Engineer: This site mixes exposed hydrophobic side chains with charged ones, so an antibody must bury the former without stranding the latter. The target is a carrier domain-containing protein from Bradyrhizobium.

Target sequence: MPPNTGQTLALVYGCLDEINDLRPPEEAIEKRPDVLLVGEGGSLDSLALTMLILNLERQASKMSGKEISLLDGRELEDNLARFATPAALAELVDEAVGA

Starting Fv: VH: EVQLVESGGGLIQPGGSLRLSCVVSGFTFELSAMSWIRQAPGKGLEWVSVIYSLSAAYYADSVKGRFTISRDSSQNTLYLQMNSLRAEDTAVYYCARHQHPGLAWGQGTLVTVSS VL: DIQMTQSPSPLSASVGDRVTITCQASQDIDDYLNWYQQKPGKAPKLLIHDASKLQAGVPSRFSGSGSGTDFTFTISSLQPEDIATYYCQQYYDPLGTFGGGTKVEIK

Folding the sequences together gives this model.
Amino acid sequence: MPPNTGQTLALVYGCLDEINDLRPPEEAIEKRPDVLLVGEGGSLDSLALTMLILNLERQASKMSGKEISLLDGRELEDNLARFATPAALAELVDEAVGA
Amino acid sequence: EVQLVESGGGLIQPGGSLRLSCVVSGFTFELSAMSWIRQAPGKGLEWVSVIYSLSAAYYADSVKGRFTISRDSSQNTLYLQMNSLRAEDTAVYYCARHQHPGLAWGQGTLVTVSS
Amino acid sequence: DIQMTQSPSPLSASVGDRVTITCQASQDIDDYLNWYQQKPGKAPKLLIHDASKLQAGVPSRFSGSGSGTDFTFTISSLQPEDIATYYCQQYYDPLGTFGGGTKVEIK
């Protein structure tokens, strides 16, 4: 069975930890399901978003034993909102793993 | 399917300008980090520039100030604007997409800078 | 920048030989290392990702090992179609750097 959203949310938080290790503690991204990551007011810059996407694909691939892509076959309007929060990202990862 | 197709290479004199294009499909272009990687004849692979998710860009020291990477979302096209070209810029230029696992590569476009 | 030092370069071997290529990173990159094969006039092709994971469709005679700073790529029994230049590439930082390449030739 593919991972469920709870396990996948923990995976997303692990990827945020890697980003936070490169930040001052006062700029750390809060690990909660609804913190804004991407979009107006979101806490990820371009580099951090790049790291997040690649690290999620890497970790999801390890967890599932499959090659996982979060971006293949998707247009921006279908996909950008999926990166807005950790909860949305966890759902995107679950879909990619289950596919 | 993921596709990357470069174009715009050619013969140019030193000091000239040239713009390379890479038309892409099959993935969310704006969220993908994209690079230009070059290879001079008989030489190794050299990273040139990267544009990260959305818009931030970085350059190798050897091209900084002369080359500009950009993307046009409406055309699904990555660009490399190359100004003040030098003989040492002669190379095959590859468009590459950052992904896991590894890079996805185009087939390359040749730029020759010669008098 | 993370420097990747690749050796040997070049390498001559006979069909059937075990071929070993090494890469050393200037800092700890965990297992964020890929190996590519490049034939003349072609784009590089991914063979090994994450130091030791064989890419789908790649023959099992190719393998990789290592973590940290020292990495090894091996062809267990060299075949004529393996004549190519091989590159390591780190992606620990977002720029990604390549080793200098190892051209493998038949004696």

Analyst: Every structure and binding verdict here comes from modelling, not measurement. Numbering is sequential along each chain; antibody residues carry VH or VL, and unlabelled residues are the target's. Initially, CDR-H1 lies along the loop around L71, CDR-H2 meets the helix at S46 to T50, CDR-H3 reaches L54, E57 and D72, and VL surrounds R58.

Engineer: Would swapping the starting design for VH E30P + VH S53L + VH H100A improve predicted binding?

Analyst: No, it is a large setback. In the incumbent, our best design so far, VH E30 rests against L76, VH S53 hydrogen-bonds to S46 and T50, and VH H100 lies against E57 and R58. The variant has no reliable pose, so the cause is unresolved.

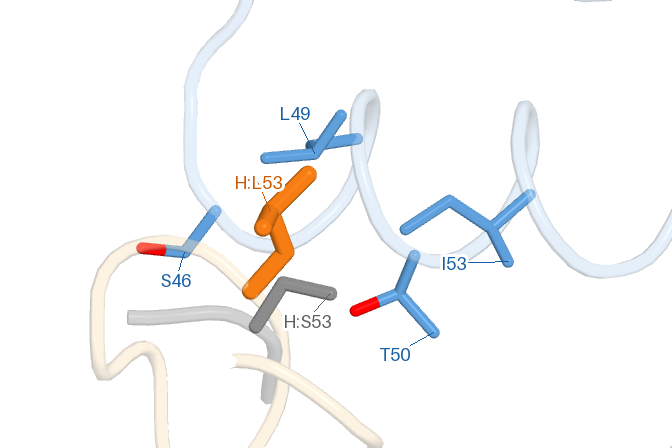
VH S53L on the earlier pose near S46, L49 and T50, with the old side chain gray, the new orange and target residues blue. The close-ups each come from a single predicted structure, whose polar contacts are dashed; some don't hold up in repeat predictions, and the text doesn't count them.

Engineer: Would VH G26N + VH Y52F + VL P94R count as affinity-maturing?

Analyst: No, predicted affinity erodes sharply. VH G26 pairs its backbone with G73, VH Y52 covers S46, L47 and T50, and VL P94 touches L47. No dependable complex emerges. Losing glycine's flexibility or placing a charge beside leucine could each contribute.

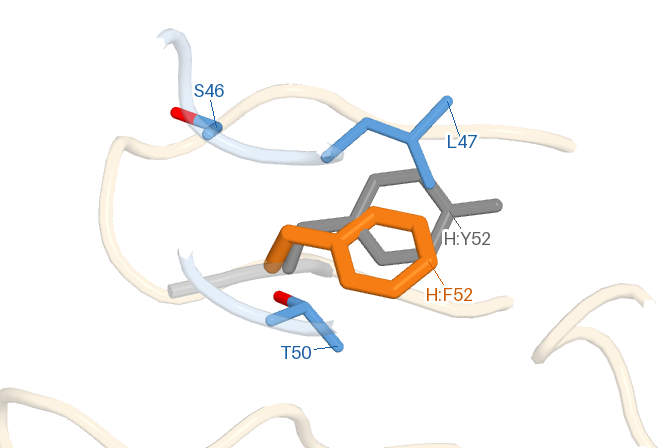
VH Y52F on the earlier pose, beside S46, L47 and T50.

Engineer: Is VH L31F + VH A56L + VL Y32L a gain-of-affinity combination?

Analyst: No, it greatly reduces predicted affinity, and the antibody docks differently. VH 31 leaves L71, L76, N79 and F83 for G39, L80, A81 and A84. VH 56 moves from S46 to A87 and E91, and VL 32 abandons R58. Perhaps the original fit cannot accommodate these shapes together.

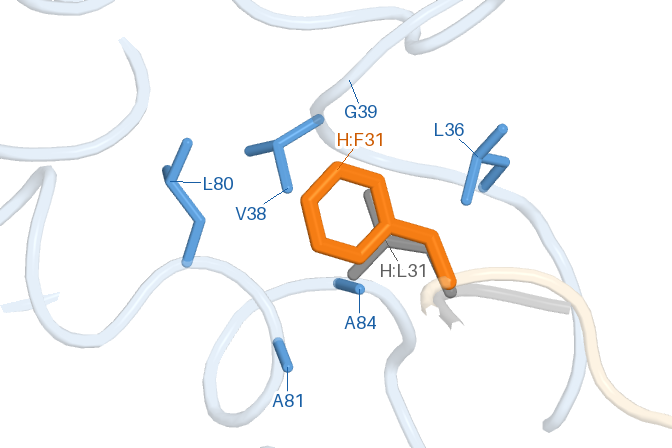
VH L31F near G39, L80, A81 and A84, with the old binder laid onto the new pose.

Engineer: Should VH S32A + VH S53R + VL Y91W keep, gain or lose binding?

Analyst: It is likely to lose a great deal, and cannot be placed with confidence. VH S32 only grazes L71, but the other substitutions replace hydrogen-bond partners of T50 and R58. Arginine at VH 53 may be too long and charged for a spot beside L49.

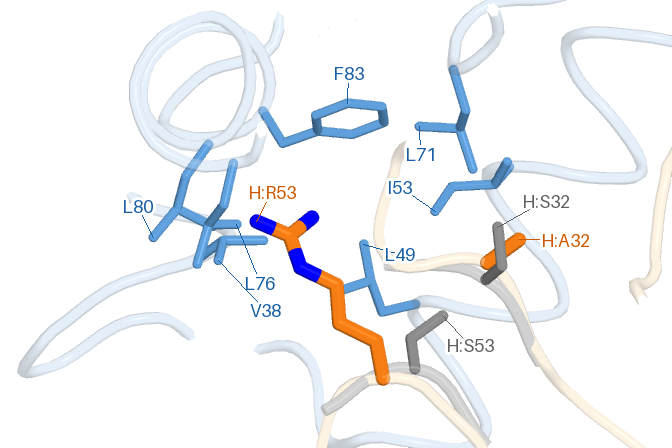
VH S53R and VH S32A on the earlier pose, near L49, I53 and L71.

Engineer: Is predicted binding lower or higher after VH Y52T + VL D31A + VL Y32F?

Analyst: Much lower, with no trustworthy pose. Threonine offers less surface to the helix at L47 and T50, and alanine cannot keep the VL D31 salt bridge to R58. VL Y32, also against R58, loses only its hydroxyl. Their shares cannot be separated.

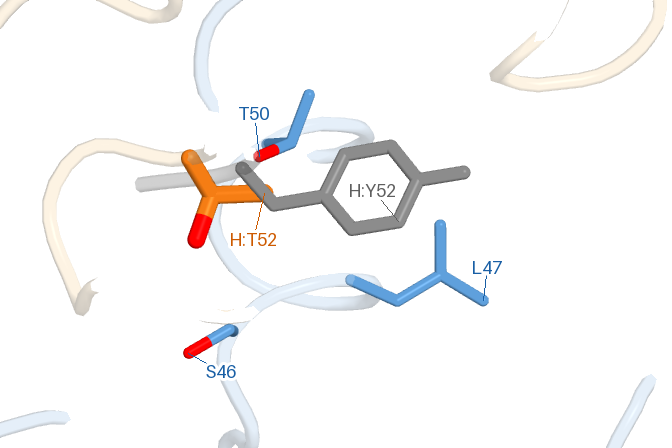
VH Y52T on the earlier pose, beside S46, L47 and T50.

Engineer: Assume VH Y52W + VL Y32H + VL D50G. Is binding predicted to drop?

Analyst: Yes, steeply, and the docking is uncertain. Glycine removes the VL D50 salt bridge to R58, histidine shrinks the ring against that arginine, and tryptophan may crowd the helix that VH Y52 covers.

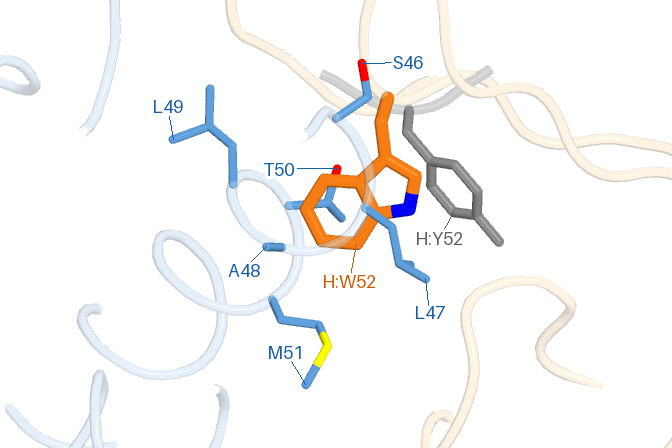
VH Y52W on the earlier pose, along S46 to M51.

Engineer: Would replacing the incumbent with VH G26V + VH L31I + VH S53Q improve our hit?

Analyst: No, the prediction is a major setback without a settled pose. Valine restricts the backbone that meets G73, isoleucine moves the branch that fits against L71 and F83, and glutamine needs more room at T50. Any of these might spoil the fit.

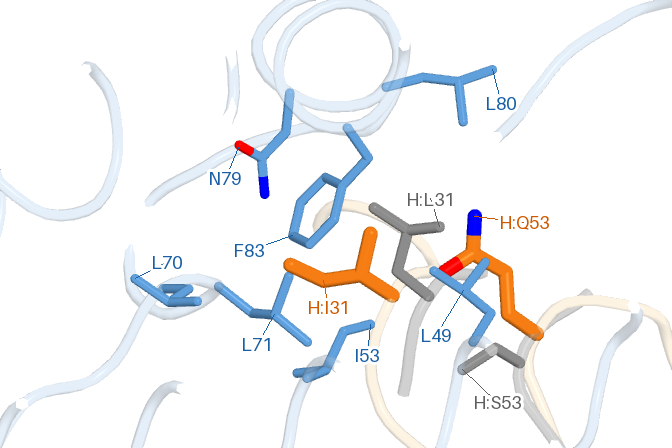
VH L31I and VH S53Q on the earlier pose, near L49, L71 and F83.

Engineer: Would VH L31E + VH S53D + VL Y91N mature affinity?

Analyst: No, modelled affinity erodes badly, and no credible complex forms. Carboxylates would face L71, F83 and L49, where shedding water is probably costly. Asparagine may also be too short to replace the VL Y91 hydrogen bond to R58.

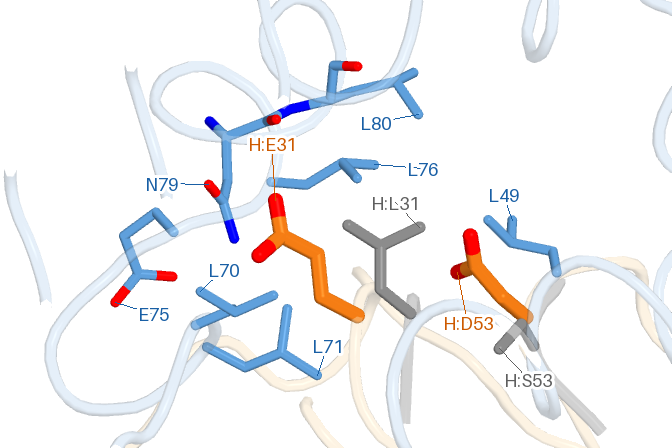
VH L31E and VH S53D on the earlier pose, near L49, L71 and N79.

Engineer: Does VH Y52H + VH S53L + VL Y32A gain affinity?

Analyst: No, it reduces predicted affinity. VH H52 hydrogen-bonds to T50 and VL A32 still touches R58, but VH L53 lies against L49 and T50 without serine's hydrogen bonds. CDR-H1 also loses its backbone bonds to G73 and L71, while gaining one to D72, and VL D30 approaches the like-charged E18. The extra bulk may shift the whole fit.

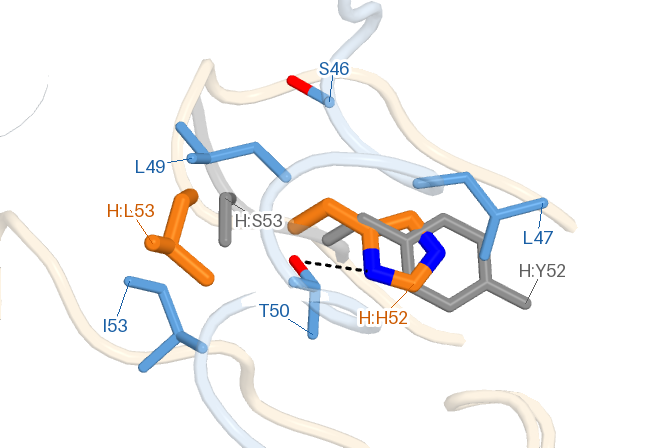
VH S53L and VH Y52H beside S46, L47, L49 and T50.

Engineer: Is VH Y52M + VH S53A + VH A56V expected to keep, gain or lose binding?

Analyst: It is likely to gain, and becomes the incumbent. VH M52 covers the same residues as tyrosine. VH A53 gives up the hydroxyl's hydrogen bond but keeps the backbone bonds to S46 and T50, and nestles against L49 and T50. VH V56 adds side-chain contact with S46. I infer a snugger nonpolar fit, though no substitution earns the credit alone.

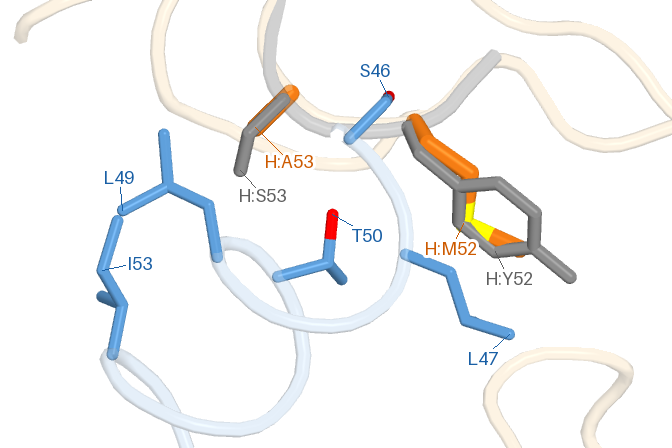
VH S53A and VH Y52M beside S46, L47, L49 and T50.

Engineer: With VH M52Y + VH Q99N + VH H100Y, is modelled binding lower or higher?

Analyst: Far lower, with no reliable placement. VH Q99 only brushes L54 and E57, while VH H100 sits against E57 and R58, where tyrosine may be too large. The accompanying changes prevent a clean comparison of tyrosine and methionine at VH 52.

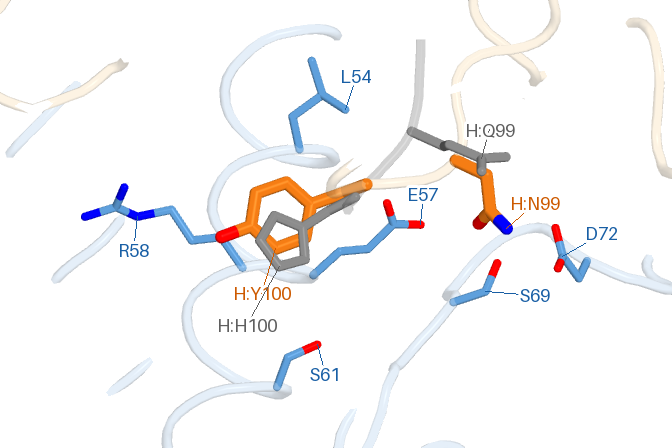
VH H100Y and VH Q99N on the earlier pose, near L54, E57 and R58.

Engineer: Suppose we introduce VH F27Y + VH V56Y + VH R97G. Does predicted binding drop?

Analyst: Yes, heavily, and the pose becomes doubtful. Glycine deletes the VH R97 salt bridge to D72, and tyrosine may overfill valine's place against S46. VH F27 only skims the loop from L71 to R74.

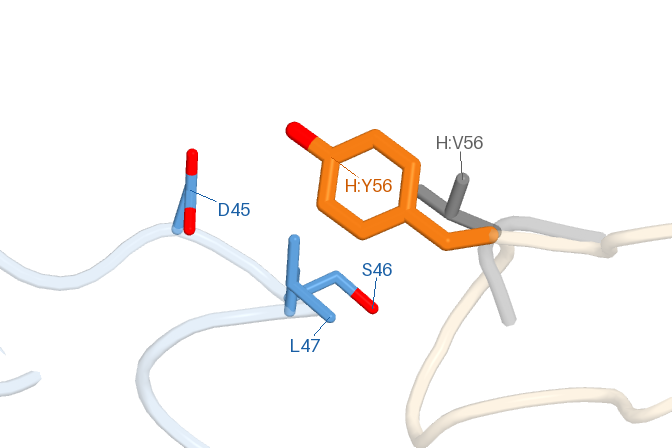
VH V56Y on the earlier pose, beside D45, S46 and L47.

Engineer: Would VH R97W + VH H100R + VL Y91E improve on the incumbent?

Analyst: No, a large setback is predicted, with no convincing complex. Tryptophan cannot supply the charge that pairs with D72, and arginine at VH 100 could be repelled by R58 despite nearby E57. VL Y91 has little contact with R58 in this incumbent.

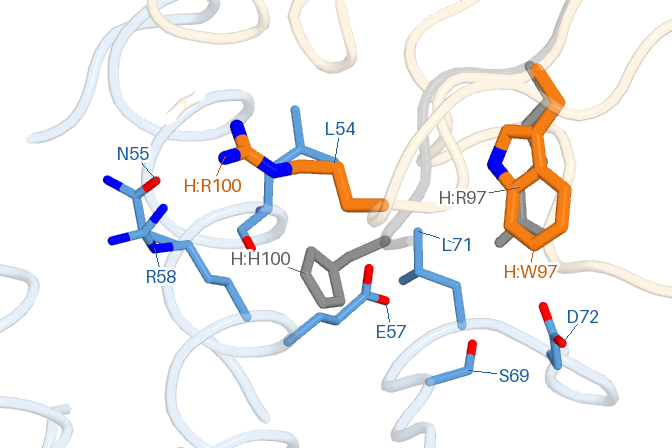
VH H100R and VH R97W on the earlier pose, near E57, R58 and D72.

Engineer: Would VH T28W + VL Q55P + VL P94G be considered affinity-maturing?

Analyst: Yes, it matures predicted affinity and becomes the incumbent. VH W28 gives up threonine's hydrogen bonds to R74 and N79, but keeps the backbone bond to L71, bonds to the E77 backbone, and spreads across L71, R74, E77 to L80, and F83. VL 55 loses a hydrogen bond to E67, and VL 94 largely releases L47 and T50. Burying the indole plausibly outweighs those losses, although it is not tested alone.

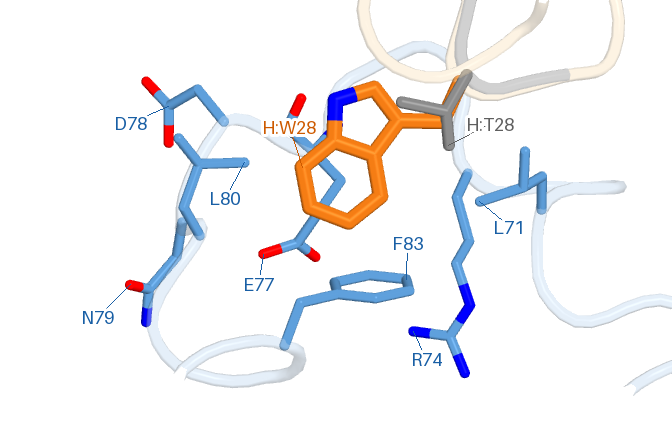
VH T28W among L71, R74, E77, L80 and F83.

Engineer: Is VH G26L + VH S32T + VH R97T a gain-of-affinity change?

Analyst: No, computed affinity falls greatly. VH L26 loses the backbone bond to G73, VH T97 loses the D72 salt bridge, and VH T32 remains marginal at L71. VH W28 also loses its hydrogen bonds to L71 and E77, suggesting that these loop contacts depend on one another.

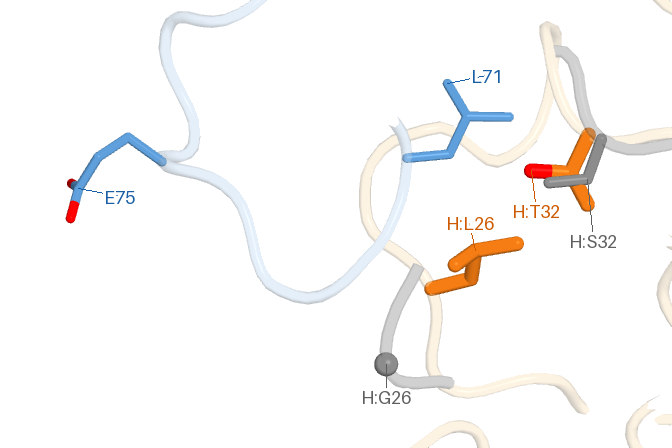
VH G26L and VH S32T near L71 and E75.

Engineer: Should VH W28E + VH P101H + VL Y91V keep, gain or lose binding?

Analyst: It is likely to lose substantially. VH E28 holds L71 and hydrogen-bonds to N79, but no longer covers L80 or F83. VH H101 adds a hydrogen bond to E67, VL V91 loses its faint contacts, and VL Y32 lets go of N55. The new polar bonds apparently cannot repay the lost packing.

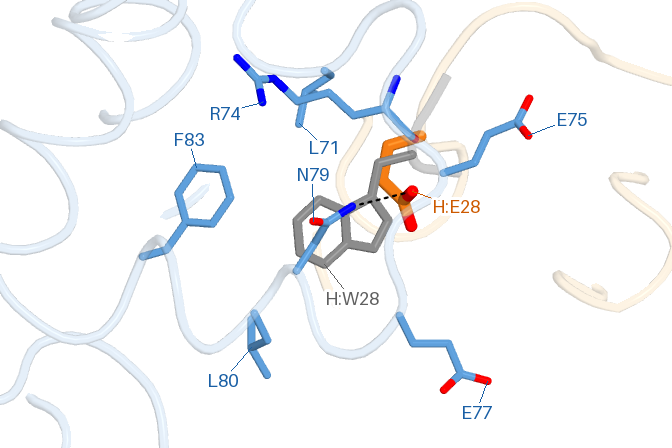
VH W28E near L71, N79, L80 and F83.

Engineer: Is predicted binding lower or higher after VH W28F + VH H98I + VL Y92A?

Analyst: Neither; it is essentially the same, so the incumbent stays. VH F28 still covers L71, L80 and F83 but lacks the hydrogen bond to E77. VH I98 meets L54 more fully, and VL 92 still just grazes M51. Either aromatic may suffice, or gains and losses may cancel.

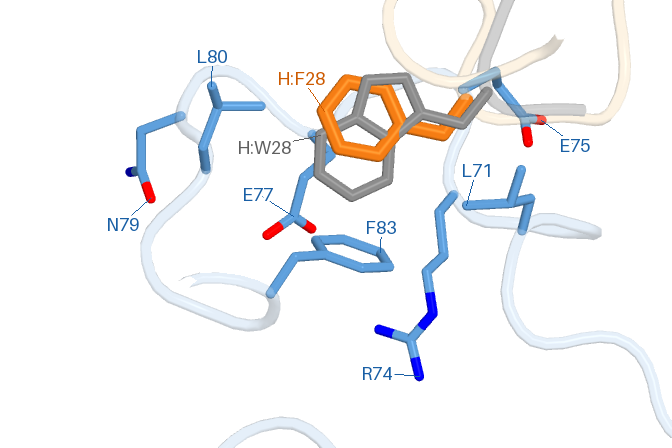
VH W28F near L71, E77, L80 and F83.

Engineer: Which design ranks best overall?

Analyst: The one carrying VH T28W + VH Y52M + VH S53A + VH A56V + VL Q55P + VL P94G, with a confidently modelled interface and better predicted binding than the start.

Final Fv: VH: EVQLVESGGGLIQPGGSLRLSCVVSGFWFELSAMSWIRQAPGKGLEWVSVIMALSVAYYADSVKGRFTISRDSSQNTLYLQMNSLRAEDTAVYYCARHQHPGLAWGQGTLVTVSS VL: DIQMTQSPSPLSASVGDRVTITCQASQDIDDYLNWYQQKPGKAPKLLIHDASKLPAGVPSRFSGSGSGTDFTFTISSLQPEDIATYYCQQYYDGLGTFGGGTKVEIK

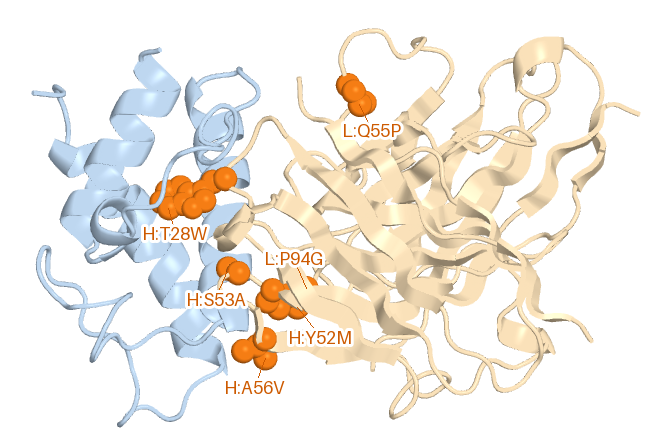
The whole final complex, target pale blue and binder pale orange, with side chains that differ from the start as orange spheres.

Engineer: What does this target want from a binder?

Analyst: The predictions favor an aromatic at VH 28 and leucine at VH 31 over L71, L80 and F83. Along S46 to T50, they favor methionine at VH 52, a small residue at VH 53 that preserves the backbone hydrogen bonds, and valine at VH 56. They also favor keeping VH G26 against G73, VH R97 paired with D72, and VL D31, VL D50, VL Y32 and VH H100 around R58.

Because substitutions come in groups, each preference is an inference. The predictions argue against bulk at VH 53, charges facing the hydrophobic patches, and removing the salt bridges.